Engineer: The target is a bacterial anti-sigma factor antagonist: MLPPLKDPQKTGDIIMDITVNQEGKTITIKVNGDIDENGAEMLKAQFGRLNLTTIKDVIIDFSNVHYIGSSGIGKLLLFYKNIAVNGGSITIVNTQDTVYSLFQELKLNSILTIQRV

Our starting minibinder has 92 residues: GIDALADRLEERVEEVRRRYSDPREASLEILKAASDFFFEIAEQEPDLYLRLYEARRSDSEFRRRLRRILGDDYEDAEAVLDAFGEALRRAR

The predicted pose of the binder on its target:
Amino acid sequence: MLPPLKDPQKTGDIIMDITVNQEGKTITIKVNGDIDENGAEMLKAQFGRLNLTTIKDVIIDFSNVHYIGSSGIGKLLLFYKNIAVNGGSITIVNTQDTVYSLFQELKLNSILTIQRV
Amino acid sequence: GIDALADRLEERVEEVRRRYSDPREASLEILKAASDFFFEIAEQEPDLYLRLYEARRSDSEFRRRLRRILGDDYEDAEAVLDAFGEALRRAR
Repeated sequence: MLPPLKDPQKTGDIIMDITVNQEGKTITIKVNGDIDENGAEMLKAQFGRLNLTTIKDVIIDFSNVHYIGSSGIGKLLLFYKNIAVNGGSITIVNTQDTVYSLFQELKLNSILTIQRV
Repeated sequence: GIDALADRLEERVEEVRRRYSDPREASLEILKAASDFFFEIAEQEPDLYLRLYEARRSDSEFRRRLRRILGDDYEDAEAVLDAFGEALRRAR
């Protein structure tokens, strides 16, 4: 009887995923899991699939995000620039205290709408 | 000018690299230092900020210097520079 070695079981691992729902000109993006370097690349890929010319409001739900690294912040800011150039807006909602404090340290509240839980 | 700004940024980045040995922590602290630096300039000297923003786009020698200063963190810091620049451009 061999125990599964090095098997990445879902019950023991947190895999970041992104769900997107669009209603009219509003897109809600829910991020489930931590935004490490791999998560940042997933965000970049998802952002690249959006047609920004038809979107006015982006809501990014951070309720299940407990960590965001420098790469994730960079991807968010690139996305902000791309949305802003098209006249759109971004709001980050349900931001937990640790991530909210980090955003404040980065002065991101001066350019993004960031709402805490 | 913008050369003096690059000198000041380099000093802040080097201080972070001396204090933080963990790569993920160092990258986040470099981003904090860059954000604070760019925010100060954008707030206090917006014309100088726009010159910095434009020089990064159009002056390959200046861009190479920023890349040397920031290393692997260049793209993330560039995203900060661009975001504050876009916000400032829209306000004008």

Where does it sit?

Analyst: Binder helices 2 and 5 cover a mostly helical site. On the target, I73, L77, L102, L106 and I111 offer hydrophobic surface near the small S70 and G74, while K81, E105 and K107 supply charges. Every structure and every gain, loss or tie here is computed, not measured.

Engineer: Would you expect L31N/D36L/D82N/F84L to loosen the binder's hold?

Analyst: Yes, the predicted hold loosens greatly, and no reliable pose emerges. The mutant gives up salt bridges to target K107 and K81 and alters two hydrophobic contact residues, so no single mutation can be blamed.

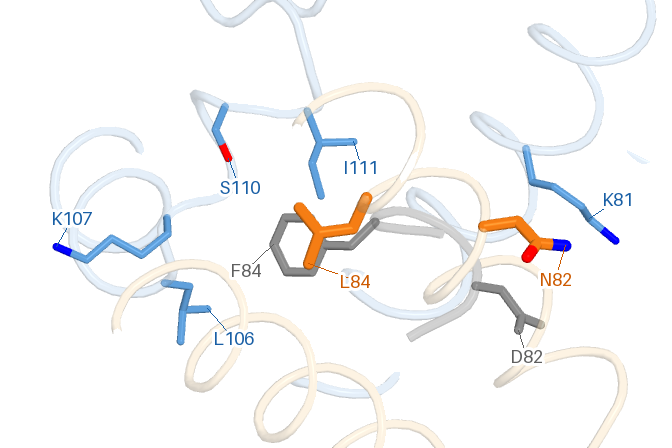
F84L and D82N near target K81, K107 and I111, with old side chains gray, new ones orange and target residues blue. Here and below, any dashes link polar atoms that lie close in one sampled model; the text goes by what most predictions agree on, which may be fewer bonds.

Engineer: If L31R/K32R/F39M/F84I were the only difference, would binding stay the same?

Analyst: No, predicted binding falls sharply, again without a trustworthy pose. Putting a charge where binder L31 meets target I73 and L106 is a plausible cause, but it isn't isolated.

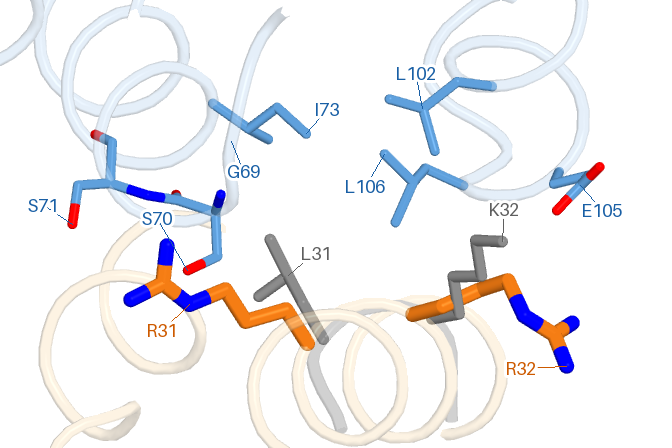
L31R and K32R, overlaid on the earlier pose, near target I73, E105 and L106.

Engineer: What's the verdict on A79G?

Analyst: Unfavorable, with much weaker predicted binding. The binder's alanine rests against target G74, whereas glycine only grazes target L77. Losing the methyl probably leaves a gap and may make the helix less stable.

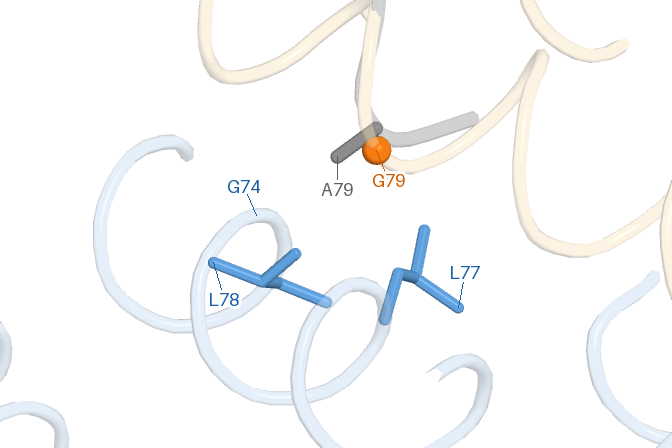
A79G beside target G74, L77 and L78.

Engineer: What's the binding verdict on K32L?

Analyst: Unfavorable: far weaker in the prediction. Leucine still touches target E105 and L106 but cannot form lysine's salt bridge to E105. A new hydrogen bond from binder S35 to the target L106 backbone doesn't compensate, suggesting the charge pair matters.

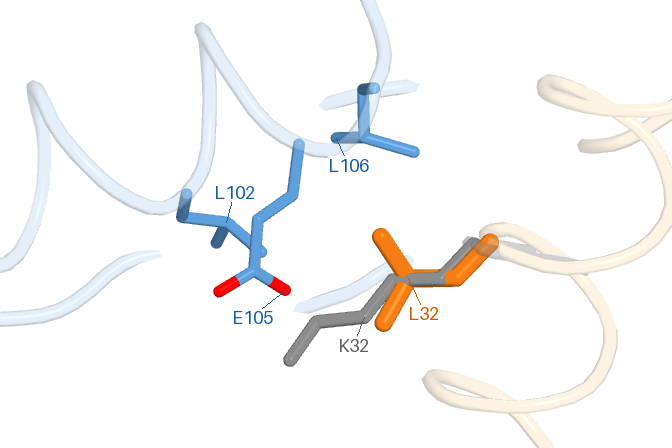
K32L beside target E105 and L106.

Engineer: Would you expect L31N alone to loosen the hold?

Analyst: Yes, the modelled hold is far looser. Leucine nestles against target S70, I73 and L106; asparagine keeps no stable contact, and the binder sits differently. That patch seems to need a nonpolar partner, which could also account for the first mutant.

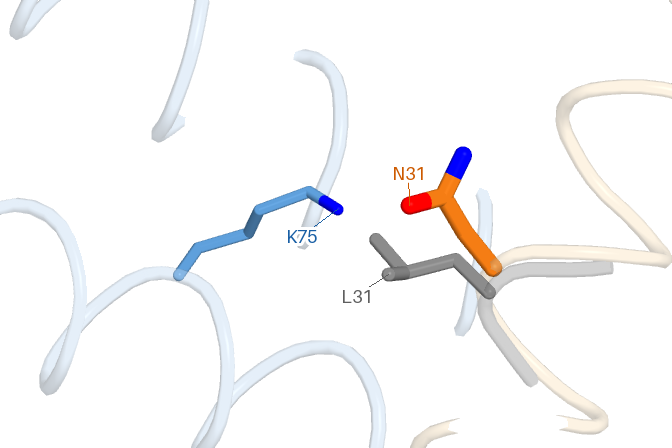
L31N near target K75, with the old binder overlaid on the new pose.

Engineer: With only D76N changed, would binding stay the same?

Analyst: No, it is predicted to increase. Aspartate hydrogen-bonds to target S70, and asparagine bonds to that residue's backbone. A neutral amide may suit this close approach because it can donate a hydrogen bond and is cheaper to shield from water. This mutant becomes the template, the design that new mutations are made on and compared with.

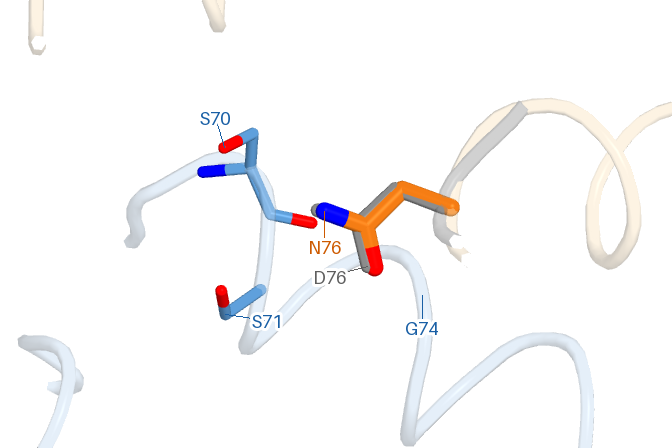
D76N beside target S70, S71 and G74.

Engineer: What's the verdict on F39H?

Analyst: Neutral, with predicted binding about level. Histidine keeps phenylalanine's contact with target K107 and drops the one with S110, which appears dispensable. The template keeps F39.

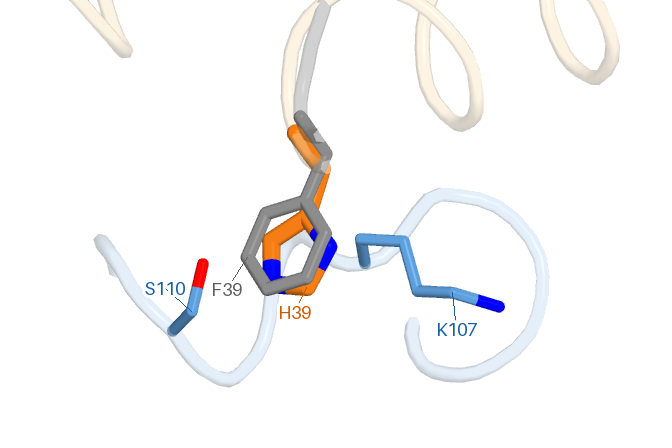
F39H beside target K107 and S110.

Engineer: And the binding verdict on N76L?

Analyst: Unfavorable: much weaker computed binding. Leucine touches target S70 but cannot supply the hydrogen bond. Binder L28 and L31 lose S70, and L31 also loses target I73. Helix 5 gains contacts with target L77 and I111, but these apparently don't make up for it.

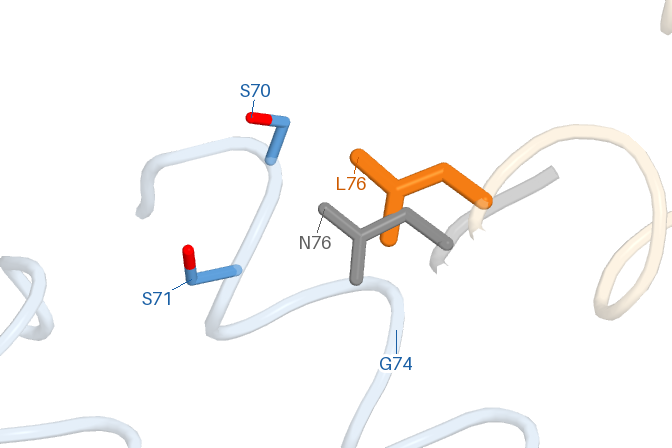
N76L beside target S70, S71 and G74.

Engineer: Would you expect K32L/N76L/V80W/A83L to loosen the hold?

Analyst: Yes, drastically in the prediction, which finds no dependable pose. K32L and N76L are each costly on their own, so this says little about the larger side chains facing target L77 and Y80.

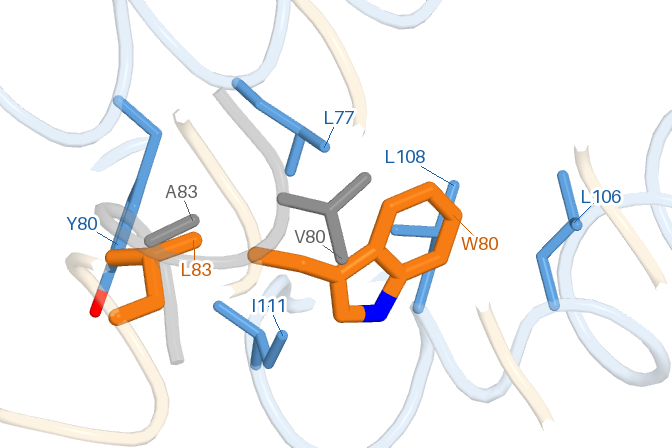
V80W and A83L near target L77, Y80 and I111.

Engineer: If F84M were the only difference from the template, would binding stay the same?

Analyst: Yes, roughly, by prediction. Methionine keeps target I111 but loses K107. Binder F39 trades target S110 for I111, binder A83 also reaches I111, and binder S35 bonds to the target L106 backbone. These shifts may offset each other. The template keeps F84.

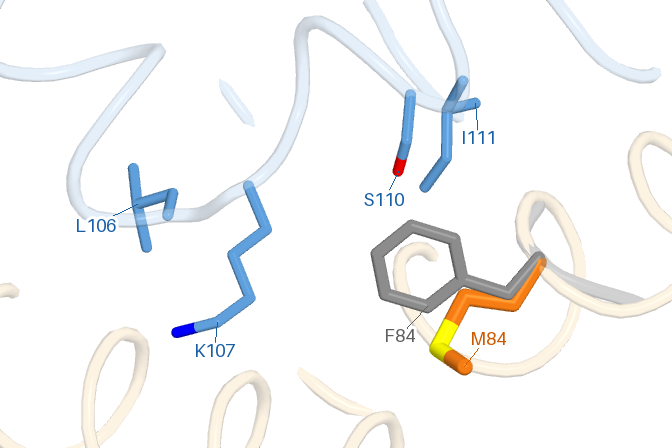
F84M beside target K107 and I111.

Engineer: What's the verdict on L28F/F39L/A83K/E86D?

Analyst: Unfavorable, with far weaker predicted binding and no credible pose. Lysine may be unwelcome against target L77 and Y80, or phenylalanine too bulky by target S70 and L102, but the effects can't be separated.

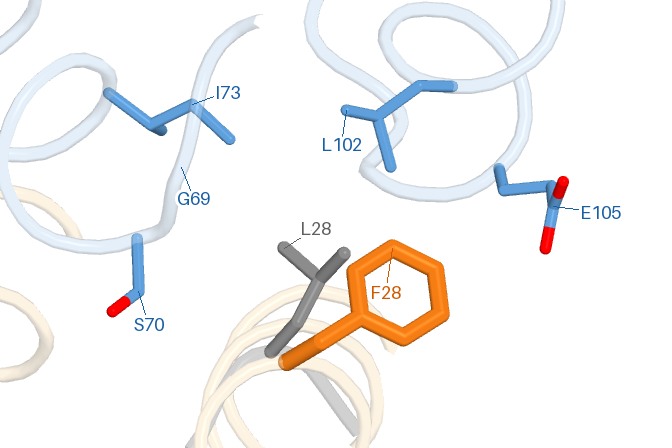
L28F, overlaid on the earlier pose, near target S70 and L102.

Engineer: What's the binding verdict on A79E?

Analyst: Unfavorable: weaker predicted binding. Glutamate keeps target G74, reaches L77 and L78, and forms a salt bridge with K81. However, binder D82 loses its close contact with target K81, and binder F39 loses target S110. Placing a carboxylate among leucines may cost more than the bridge returns.

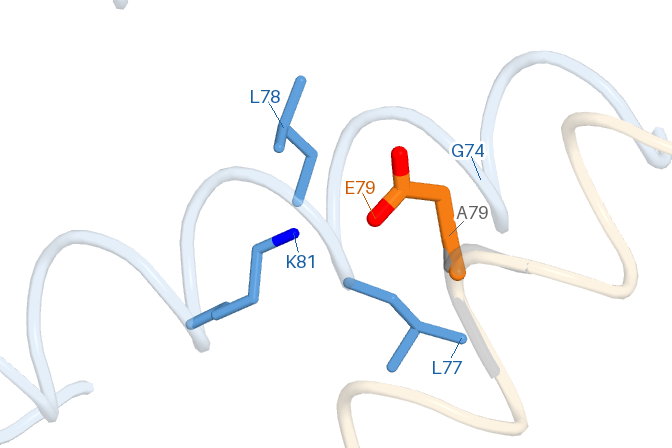
A79E beside target G74, L77, L78 and K81.

Engineer: Would you expect L28M to loosen the hold?

Analyst: No, the predicted hold tightens. Methionine retains target S70 and L102 and adds G69, in the adjoining loop. Its longer, flexible chain probably follows that surface better. L28M joins D76N in the template.

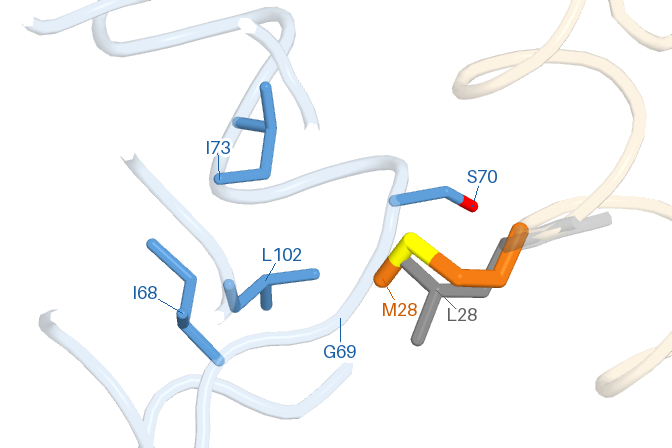
L28M beside target G69, S70 and L102.

Engineer: With only A79V changed, would binding stay the same?

Analyst: No, the computed decrease is large. Valine meets target L77 and L78 instead of G74, while binder N76, D82 and A83 lose contacts with target G74, K81 and L77, respectively. Its branched side chain may prop the helices apart. Given the glycine and glutamate results, alanine looks like the size that fits.

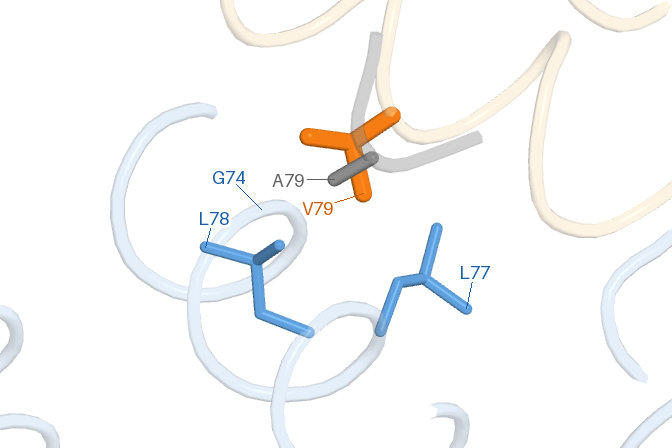
A79V beside target G74, L77 and L78.

Engineer: What's the verdict on M28A?

Analyst: Unfavorable, with much weaker modelled binding. Alanine loses target G69 and L102 and just brushes S70, and binder N76 loses target G74. This position seems to need hydrophobic reach.

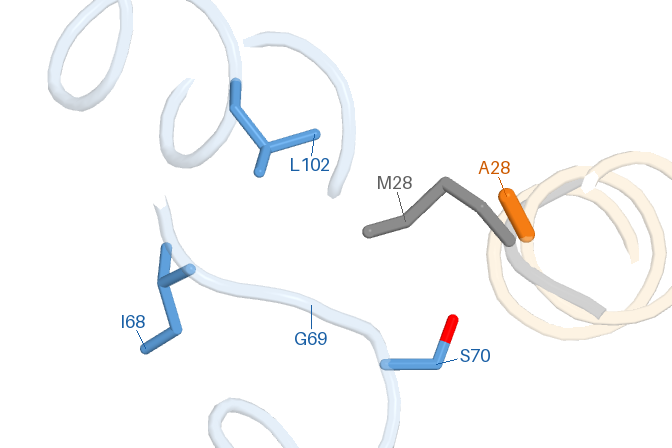
M28A beside target G69, S70 and L102.

Engineer: What's the binding verdict on S35A/F39H/E86V/R89L?

Analyst: Favorable: stronger predicted binding, so this becomes the template. Binder A35 still meets target L106, and binder V86 still meets target K81 and V85. Binder H39 keeps target K107 but not S110, and binder position 89 has no lasting contact either way. Less polar side chains at 35 and 86 may suit their neighbors, but the contacts don't explain the gain. Only F39H has a result by itself, a neutral one on an earlier template.

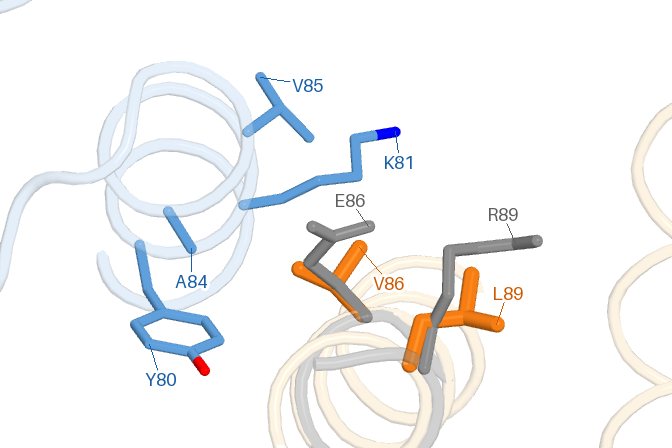
E86V and R89L near target K81, A84 and V85.

Engineer: Which design is best overall?

Analyst: That one, carrying L28M/S35A/F39H/D76N/E86V/R89L. It has a confidently modelled interface and is predicted to bind far better than the start: GIDALADRLEERVEEVRRRYSDPREASMEILKAAADFFHEIAEQEPDLYLRLYEARRSDSEFRRRLRRILGDDYENAEAVLDAFGVALLRAR

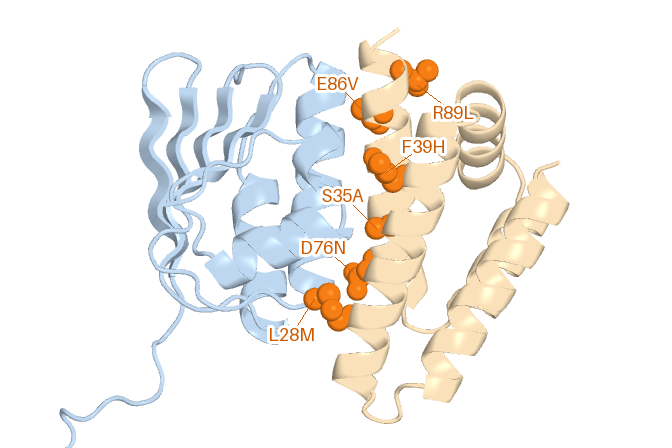
The final complex, with the target pale blue, the binder pale orange and side chains that differ from the start as orange spheres.

Engineer: So what does this target want from a binder?

Analyst: On binder helix 2, the predictions favor methionine at 28, reaching target G69, S70 and L102; leucine at 31, against target I73 and L106; and lysine at 32, paired with target E105.

On helix 5, they favor asparagine at 76 and alanine at 79. Both lie against target G74 in the final model, although the asparagine's hydrogen bond to target S70 no longer appears. Binder V80, A83, F84 and A87 cover target L77, Y80 and I111, and binder D36 and D82 pair with target K107 and K81, though neither bridge is tested alone. There is some latitude at binder 39, which accepts histidine, and 84, which accepts methionine.

The predictions argue against shrinking binder 28, making 31 polar, putting leucine at 32 or 76, and moving 79 to a larger or smaller residue, even when that creates new contacts.